Nanobody variants against a DUF427 protein from Nisaea

The target is a DUF427 domain-containing protein from Nisaea, and the binder is a nanobody of 125 residues. All structures and binding effects here are computed rather than measured, and may be mistaken.

Target sequence: MFDQVLVARIGDTEIARAAERETLTIEGSVYFPPETVNFELLRESEMRTRCPWRGEALYYDVLDQDRIVTNAAWSYPRPTKKAARIRNFVSFWKEVIVSPL

Starting nanobody: QVQLQESGGGLVQAGGSLRLSCTTSGFTFGNIDLSWFRQAPGEEREFVGEIAWWSSDYRYADSVKGRFTISRDNAKNTFYLQMNSLKTEDTAVYYCARAKPGYPWSDSPEYYDPWGQGTQVTVSS

Predicted structure:
Amino acid sequence: MFDQVLVARIGDTEIARAAERETLTIEGSVYFPPETVNFELLRESEMRTRCPWRGEALYYDVLDQDRIVTNAAWSYPRPTKKAARIRNFVSFWKEVIVSPL
Amino acid sequence: QVQLQESGGGLVQAGGSLRLSCTTSGFTFGNIDLSWFRQAPGEEREFVGEIAWWSSDYRYADSVKGRFTISRDNAKNTFYLQMNSLKTEDTAVYYCARAKPGYPWSDSPEYYDPWGQGTQVTVSS
Repeated sequence: MFDQVLVARIGDTEIARAAERETLTIEGSVYFPPETVNFELLRESEMRTRCPWRGEALYYDVLDQDRIVTNAAWSYPRPTKKAARIRNFVSFWKEVIVSPL
Repeated sequence: QVQLQESGGGLVQAGGSLRLSCTTSGFTFGNIDLSWFRQAPGEEREFVGEIAWWSSDYRYADSVKGRFTISRDNAKNTFYLQMNSLKTEDTAVYYCARAKPGYPWSDSPEYYDPWGQGTQVTVSS
């Protein structure tokens, strides 16, 4: 049983923190429950993609002090039935690093 | 180092069948999404189908649904593309490719690395 805490950071700024068992890892991407994410550091962008089994992905820019990392996070607000467990979970890529505490 | 190698291409008459193989190495088999793409002369690579490890589902482009089937053999680290009822418009180089870990999902080729070298399928009338 894994009890460690996972943290999503950009530089020294923490964006999300959750116990590993509360997250989901799919295809190398860690998905954080929405309640564990600091949405004040995210700005919804216009980018969309559509996964056949997850549904439409909504993207966010990540705000790092005075700079913006475009499309560095995504979520599935209306997932397919097969992907219901990731509804509104947020995952990160690019300069956002997910690592144990 | 992750490597993919396609085999099984060739010349086949319309209505015929071929089975392509994608042998994988350099990563843990069973927790990967693998996609098949194809590229006809003068065109961009086109998504053909995908197997997702977590959903037990297979997804196919509309143009090949019902004719193509993806399967895997975990013991041989090999994925297969069974192509039936082949048409001349199926003529292309076929590639297998791994979805980049940690990337969002996409059917665009930029989201895949590594790629196999490709195997030519030619369907004659």

The site spans strands and loops of the target. It offers aromatic side chains in W53, Y59, W74 and W93, a short stretch from R50 to P52, and charges at E27 and K82. The nanobody's CDR2 loop lies by target W53 and K82, while CDR3 reaches the other aromatics. Numbering is sequential along each chain and follows no antibody scheme. Each candidate is made from and compared with the baseline, the best design so far.

We begin with A to H at position 99, in CDR3, which is predicted to leave the nanobody binding more tightly. Alanine makes no consistent contact, whereas histidine just reaches target E27. A longer polar side chain may suit that acidic neighbor, though so light a touch is a thin explanation. H99 enters the baseline.

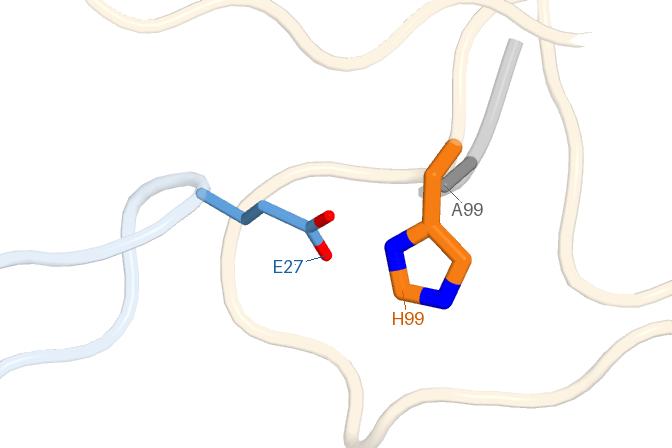
A to H at position 99 beside target E27, with the old side chain gray, the new one orange and target residues blue. These views use one predicted model apiece and draw its polar contacts as dashes; only those that persist from model to model count as bonds in the text.

In the model, Y to W at position 111 seems to hurt binding. This CDR3 tyrosine rests against target W93. Tryptophan keeps that contact and adds target M47, and binder W105 gains a backbone hydrogen bond to target T49. These gains do not explain the result, and they warn us against equating more contact with a better design. Y111 stays.

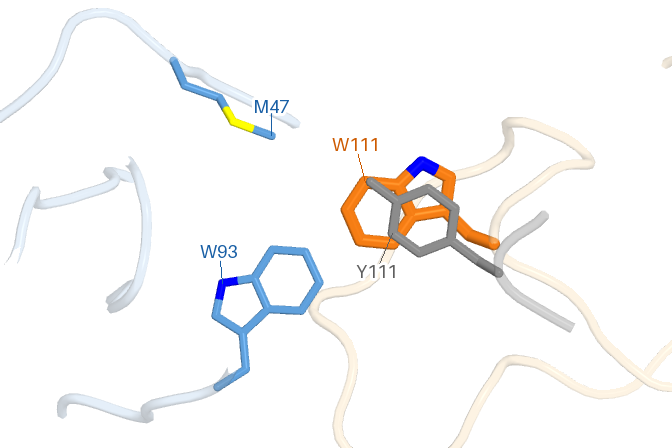
Y to W at position 111, with target M47 and W93.

For P to W at position 104, the takeaway is that predicted binding deteriorates sharply. The CDR3 proline nestles against target Y59, W74 and W93, and with tryptophan the model cannot place the binder reliably. Proline stacks well on aromatic faces and stiffens a loop, and the edit plausibly costs both fit and shape. We keep P104.

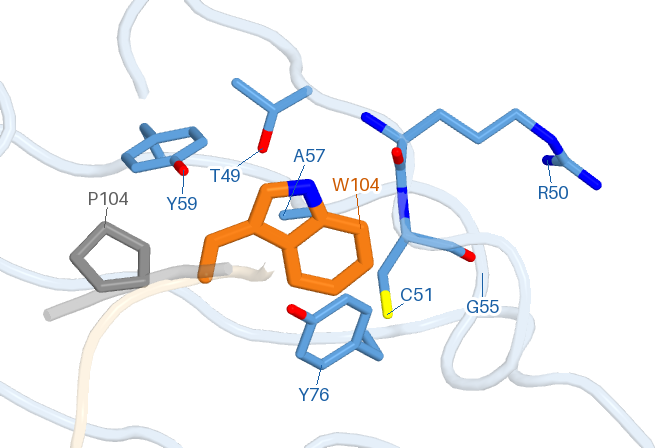
P to W at position 104, overlaid on the baseline pose near target T49, C51 and Y59.

Once A to L at position 52 is made, the modelled interaction is about as strong as in the baseline. Both side chains lie against target W53 from CDR2, and the larger leucine finds no new partner. We continue with alanine.

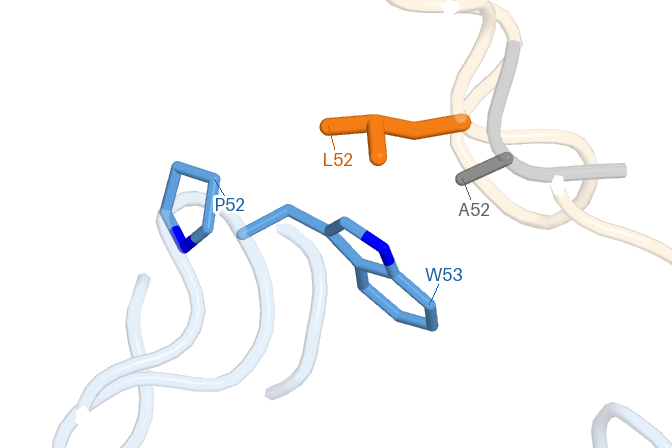
A to L at position 52, with target P52 and W53.

The next candidate combines A to D at position 52, Y to A at position 103 and P to W at position 104, and the computed call is strongly unfavorable. In the baseline, A52 meets target W53, Y103 meets target W93, and P104 sits in the aromatic cluster. The candidate has no dependable pose. W104 alone is already very damaging, so we learn little about the other two edits, and none is kept.

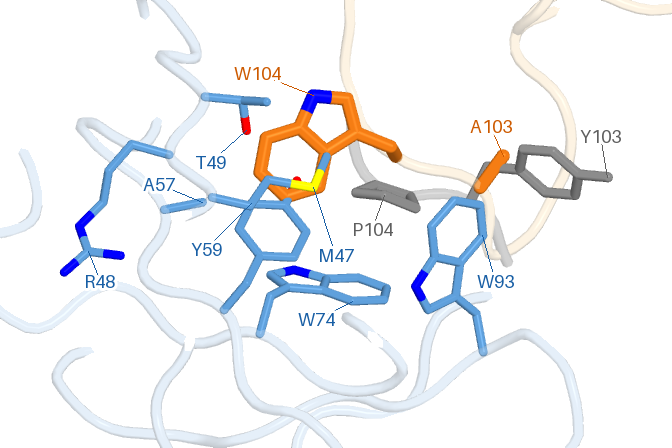
P to W at position 104 and Y to A at position 103, overlaid on the baseline pose near target Y59, W74 and W93.

The binder bearing W to Q at position 105 is expected to engage the target less tightly than the baseline does. This CDR3 tryptophan lies along target R50, C51 and P52, while the glutamine variant's placement is uncertain. A flexible amide probably cannot cover that stretch as a broad ring does. W105 remains.

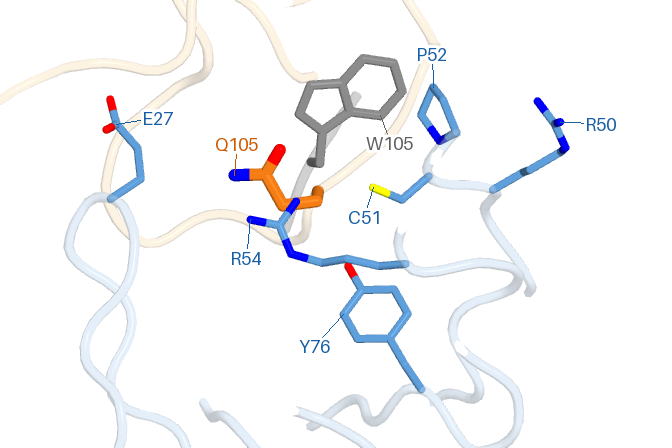
W to Q at position 105, with target R50, C51 and P52.

By prediction, P to S at position 104 leaves the nanobody binding far less tightly. The proline's seat against target Y59, W74 and W93 gives way to an unresolved arrangement. Serine is small, so excess bulk cannot be the whole problem at this position, and loss of the ring itself likely matters. The edit is dropped.

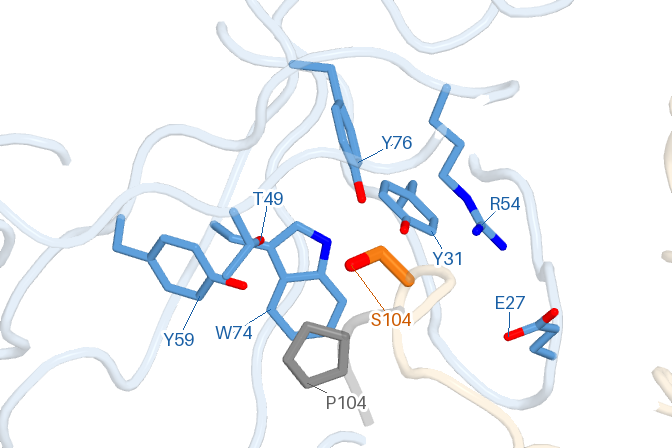
P to S at position 104, overlaid on the baseline pose near target T49, Y59 and W74.

Next, P to E at position 104 seems to hurt modelled binding severely. Again no trustworthy contacts replace those of proline. Glutamate would free the backbone and bring a charge into aromatic surroundings, and either could be costly. The baseline is unchanged.

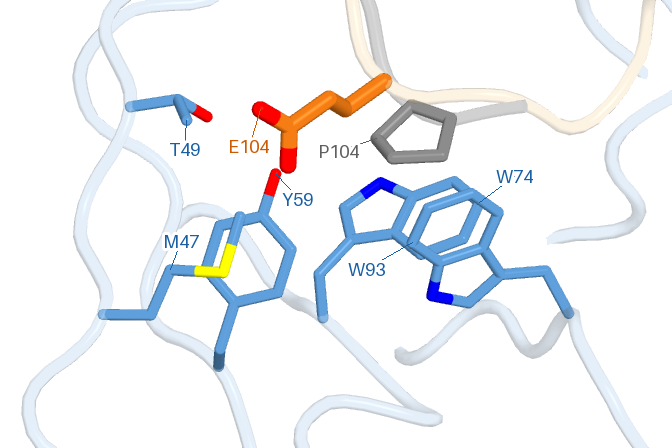
P to E at position 104, overlaid on the baseline pose near target Y59, W74 and W93.

Here is the takeaway for Y to M at position 111: predicted binding holds about steady. Methionine leans on target W93 as tyrosine does. Its flexible, sulfur-bearing chain is a good partner for a ring, which suggests that this position need not be aromatic. With no clear gain, tyrosine is retained.

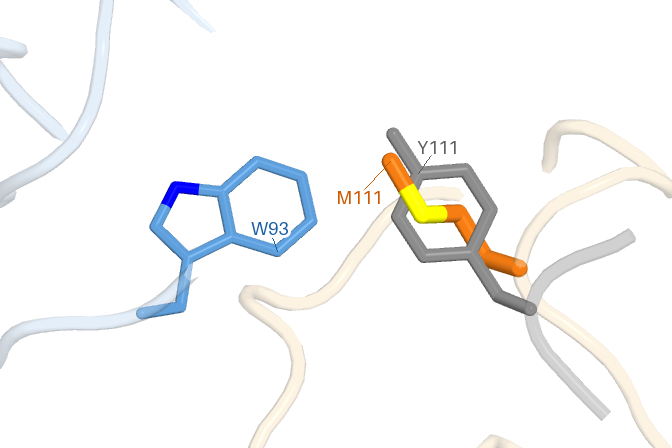
Y to M at position 111, with target W93.

Once E to Q at position 50, D to L at position 57 and G to A at position 102 are made together, the computed interaction is undermined. In the baseline CDR2, E50 grazes target W53 and D57 forms a salt bridge with target K82. In CDR3, G102 hydrogen-bonds to target E27, backbone to backbone. The candidate's own contacts are too uncertain to read. Leucine cannot form the salt bridge, and alanine might disturb the close backbone approach, but we cannot assign blame. All three edits are set aside.

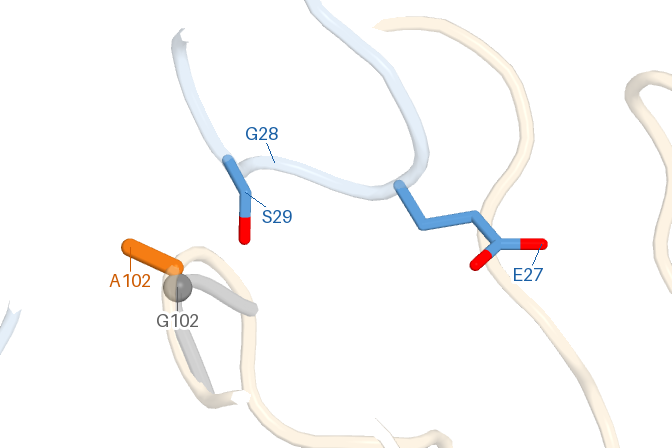
G to A at position 102, with target E27, G28 and S29.

We now evaluate S to V at position 55, in CDR2, and the predicted effect on binding is strongly favorable. Serine touches target W53, while valine lies against both W53 and K82 of the target. Its nonpolar branches probably suit the indole ring and the hydrocarbon stem of the lysine. Other contacts shift too: binder I32 and W54 now meet target E27, and binder D57 moves its packing from target K82 to target W53. V55 is carried forward.

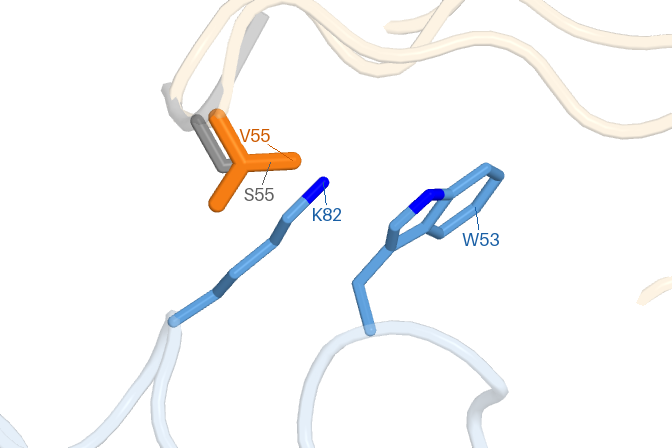
S to V at position 55, with target W53 and K82.

The binder bearing V to W at position 55, H to R at position 99 and Y to E at position 103 is predicted to engage the target more tightly than the baseline does. W55 keeps valine's partners, extends to target I26, R54 and A83, and hydrogen-bonds to target E27. R99 brushes target E27, where H99 by now has no lasting contact, and E103 rests on target W93 as tyrosine does. Binder I32 and W54 lose their packing against target E27, and binder E50 leaves target W53. The contacts change most at position 55, but this candidate alone cannot apportion credit. All three edits join the baseline.

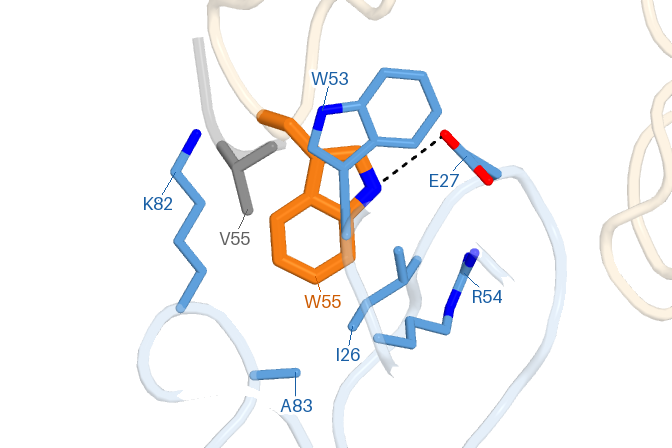
V to W at position 55, with target I26, E27, W53, R54, K82 and A83.

Taken alone, W to V at position 55 is expected to leave the nanobody binding less tightly. Valine reaches only target W53 and K82, and the hydrogen bond to target E27 disappears. Binder W54 picks up target A83, while binder Y111 parts from target W93. Because R99 and E103 are held fixed, this comparison isolates an advantage for tryptophan, which we keep.

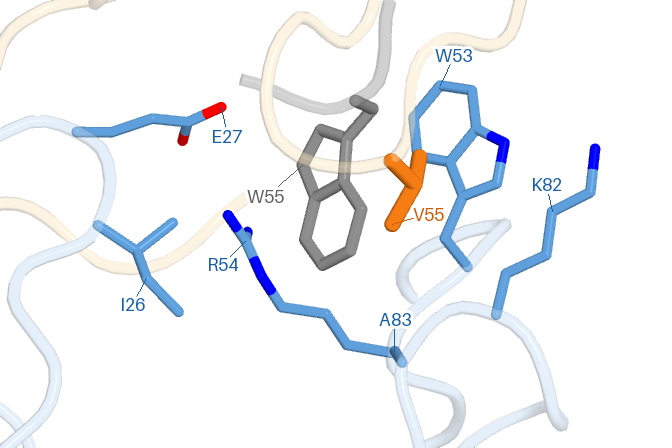
W to V at position 55, with target I26, E27, W53, R54, K82 and A83.

In the calculation, W to M at position 55 seems to hurt binding. Methionine also retains only target W53 and K82. Binder E50 gains packing and a hydrogen bond with target W53, and binder W54 meets target R54, but binder D57 loses its hydrogen bond to target W53 and Y111 leaves target W93. A long nonpolar chain apparently cannot replace the indole's wide face and hydrogen-bonding NH. W55 stays.

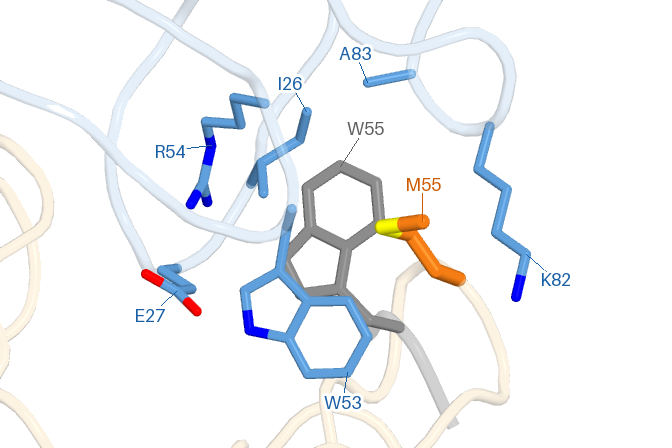
W to M at position 55, with target I26, E27, W53, R54, K82 and A83.

For G to Y at position 102, P to L at position 104 and Y to W at position 111 together, the takeaway is that modelled binding deteriorates greatly. The original residues supply the backbone bond to target E27 and much of the packing against target Y59, W74 and W93. No credible pose emerges for their replacements. Enlarging all three may crowd CDR3, though their effects are not separated here, and none is adopted.

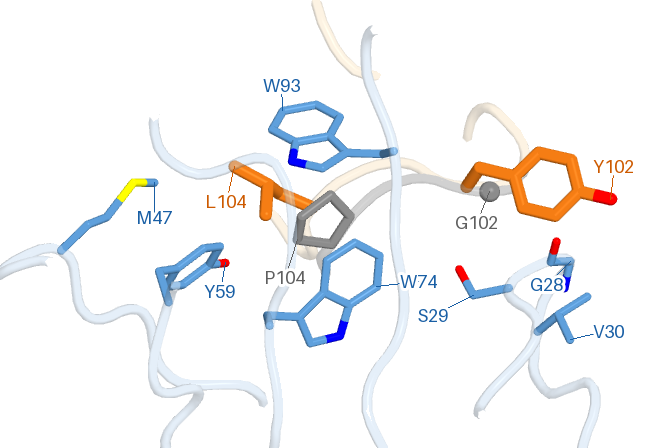
G to Y at position 102 and P to L at position 104, with target G28, S29, Y59, W74 and W93.

Once R to V at position 99, P to Y at position 101 and W to A at position 105 are made, the predicted interaction is weakened. Glancing contacts become fuller ones, V99 with target E27 and Y101 with target E27 and G28. However, A105 reaches only target C51, where tryptophan spans target R50 through W53. Binder W55 and D57 lose their hydrogen bonds, and Y111 loses target W93. Binder E50 packs and hydrogen-bonds with target W53 but also nears the like charge of target E27. Losing W105 is a plausible cause, given the glutamine result, though it is not isolated here. The baseline stands.

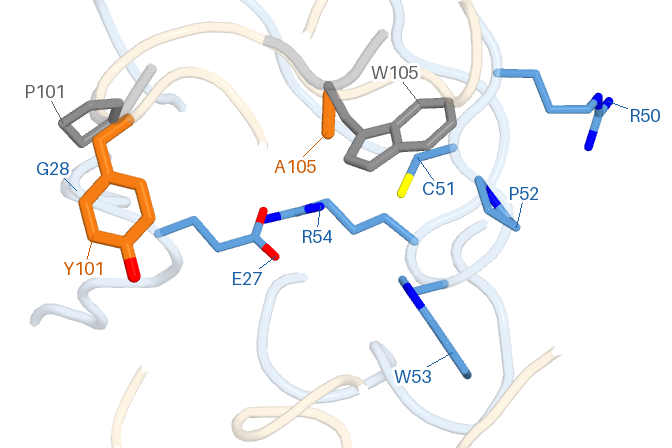
W to A at position 105 and P to Y at position 101, with target E27, G28, R50, C51, P52 and W53.

When P to L at position 104 is evaluated on its own, the computed call is strongly unfavorable. Proline's contacts with target Y59, W74 and W93 have no reliable counterpart in the variant. Since leucine is nonpolar too, we infer that proline's compact shape or backbone restraint matters beyond hydrophobicity. Proline is kept.

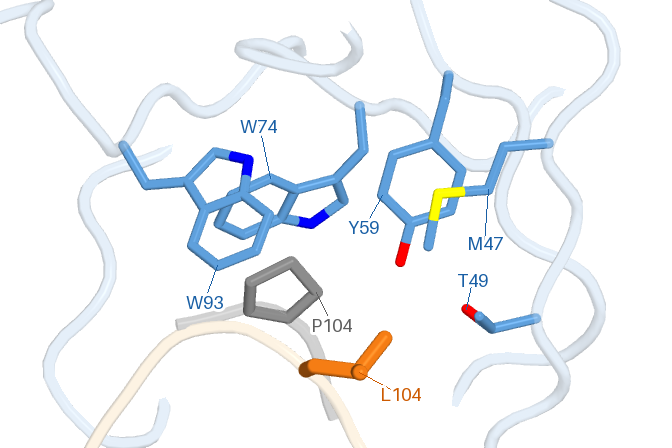
P to L at position 104, with target Y59, W74 and W93.

The binder bearing Y to I at position 111 is predicted to engage the target far less tightly than the baseline does. Tyrosine lies against target W93, but the isoleucine variant cannot be positioned with confidence. Methionine is tolerated in an earlier baseline and tryptophan is not, so shape may be decisive: isoleucine branches close to the backbone and has less reach. The edit is not kept.

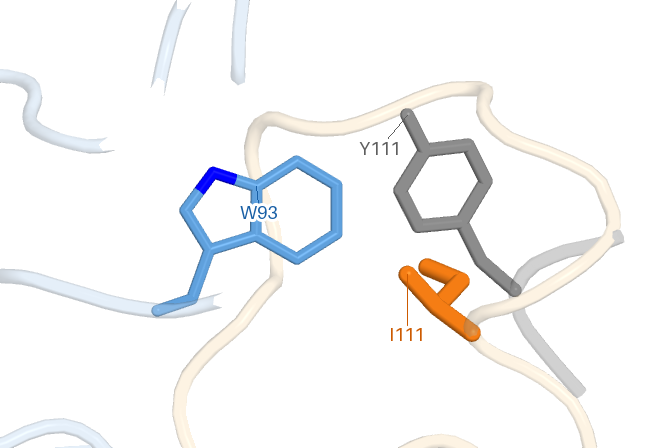
Y to I at position 111, overlaid on the baseline pose near target W93.

The best design overall is the candidate that brings together W55, R99 and E103, its only differences from the starting nanobody. It is predicted to bind far better than the start, and its modelled interface carries moderate confidence.

Final nanobody: QVQLQESGGGLVQAGGSLRLSCTTSGFTFGNIDLSWFRQAPGEEREFVGEIAWWWSDYRYADSVKGRFTISRDNAKNTFYLQMNSLKTEDTAVYYCARRKPGEPWSDSPEYYDPWGQGTQVTVSS

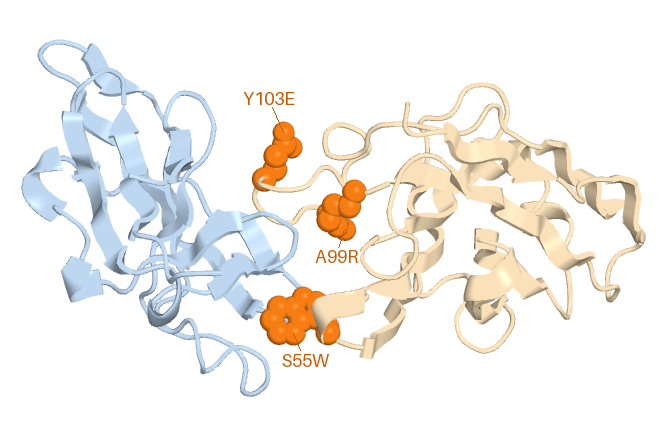
The whole final complex, with the target pale blue, the binder pale orange and side chains that differ from the start as orange spheres.

In CDR2, the predictions favor tryptophan at position 55, covering target I26, W53, R54, K82 and A83 and hydrogen-bonding to target E27. Position 52 accepts alanine or leucine against target W53. In CDR3, they favor proline at 104 against target Y59, W74 and W93, tryptophan at 105 along target R50 through W53, and tyrosine, or perhaps methionine, at 111 against target W93. Binder D57, with its salt bridge to target K82, and G102, with its backbone bond to target E27, are sensible to preserve, although neither is tested alone. The separate worth of R99 and E103 is likewise unknown.

The predictions argue most strongly against replacing P104, whether with a small, charged, aliphatic or aromatic residue, and against isoleucine at 111. They also discourage tryptophan at 111 and the smaller side chains tried at 55 and 105. As modelled, this target favors broad rings at 55 and 105 and a compact, rigid one at 104.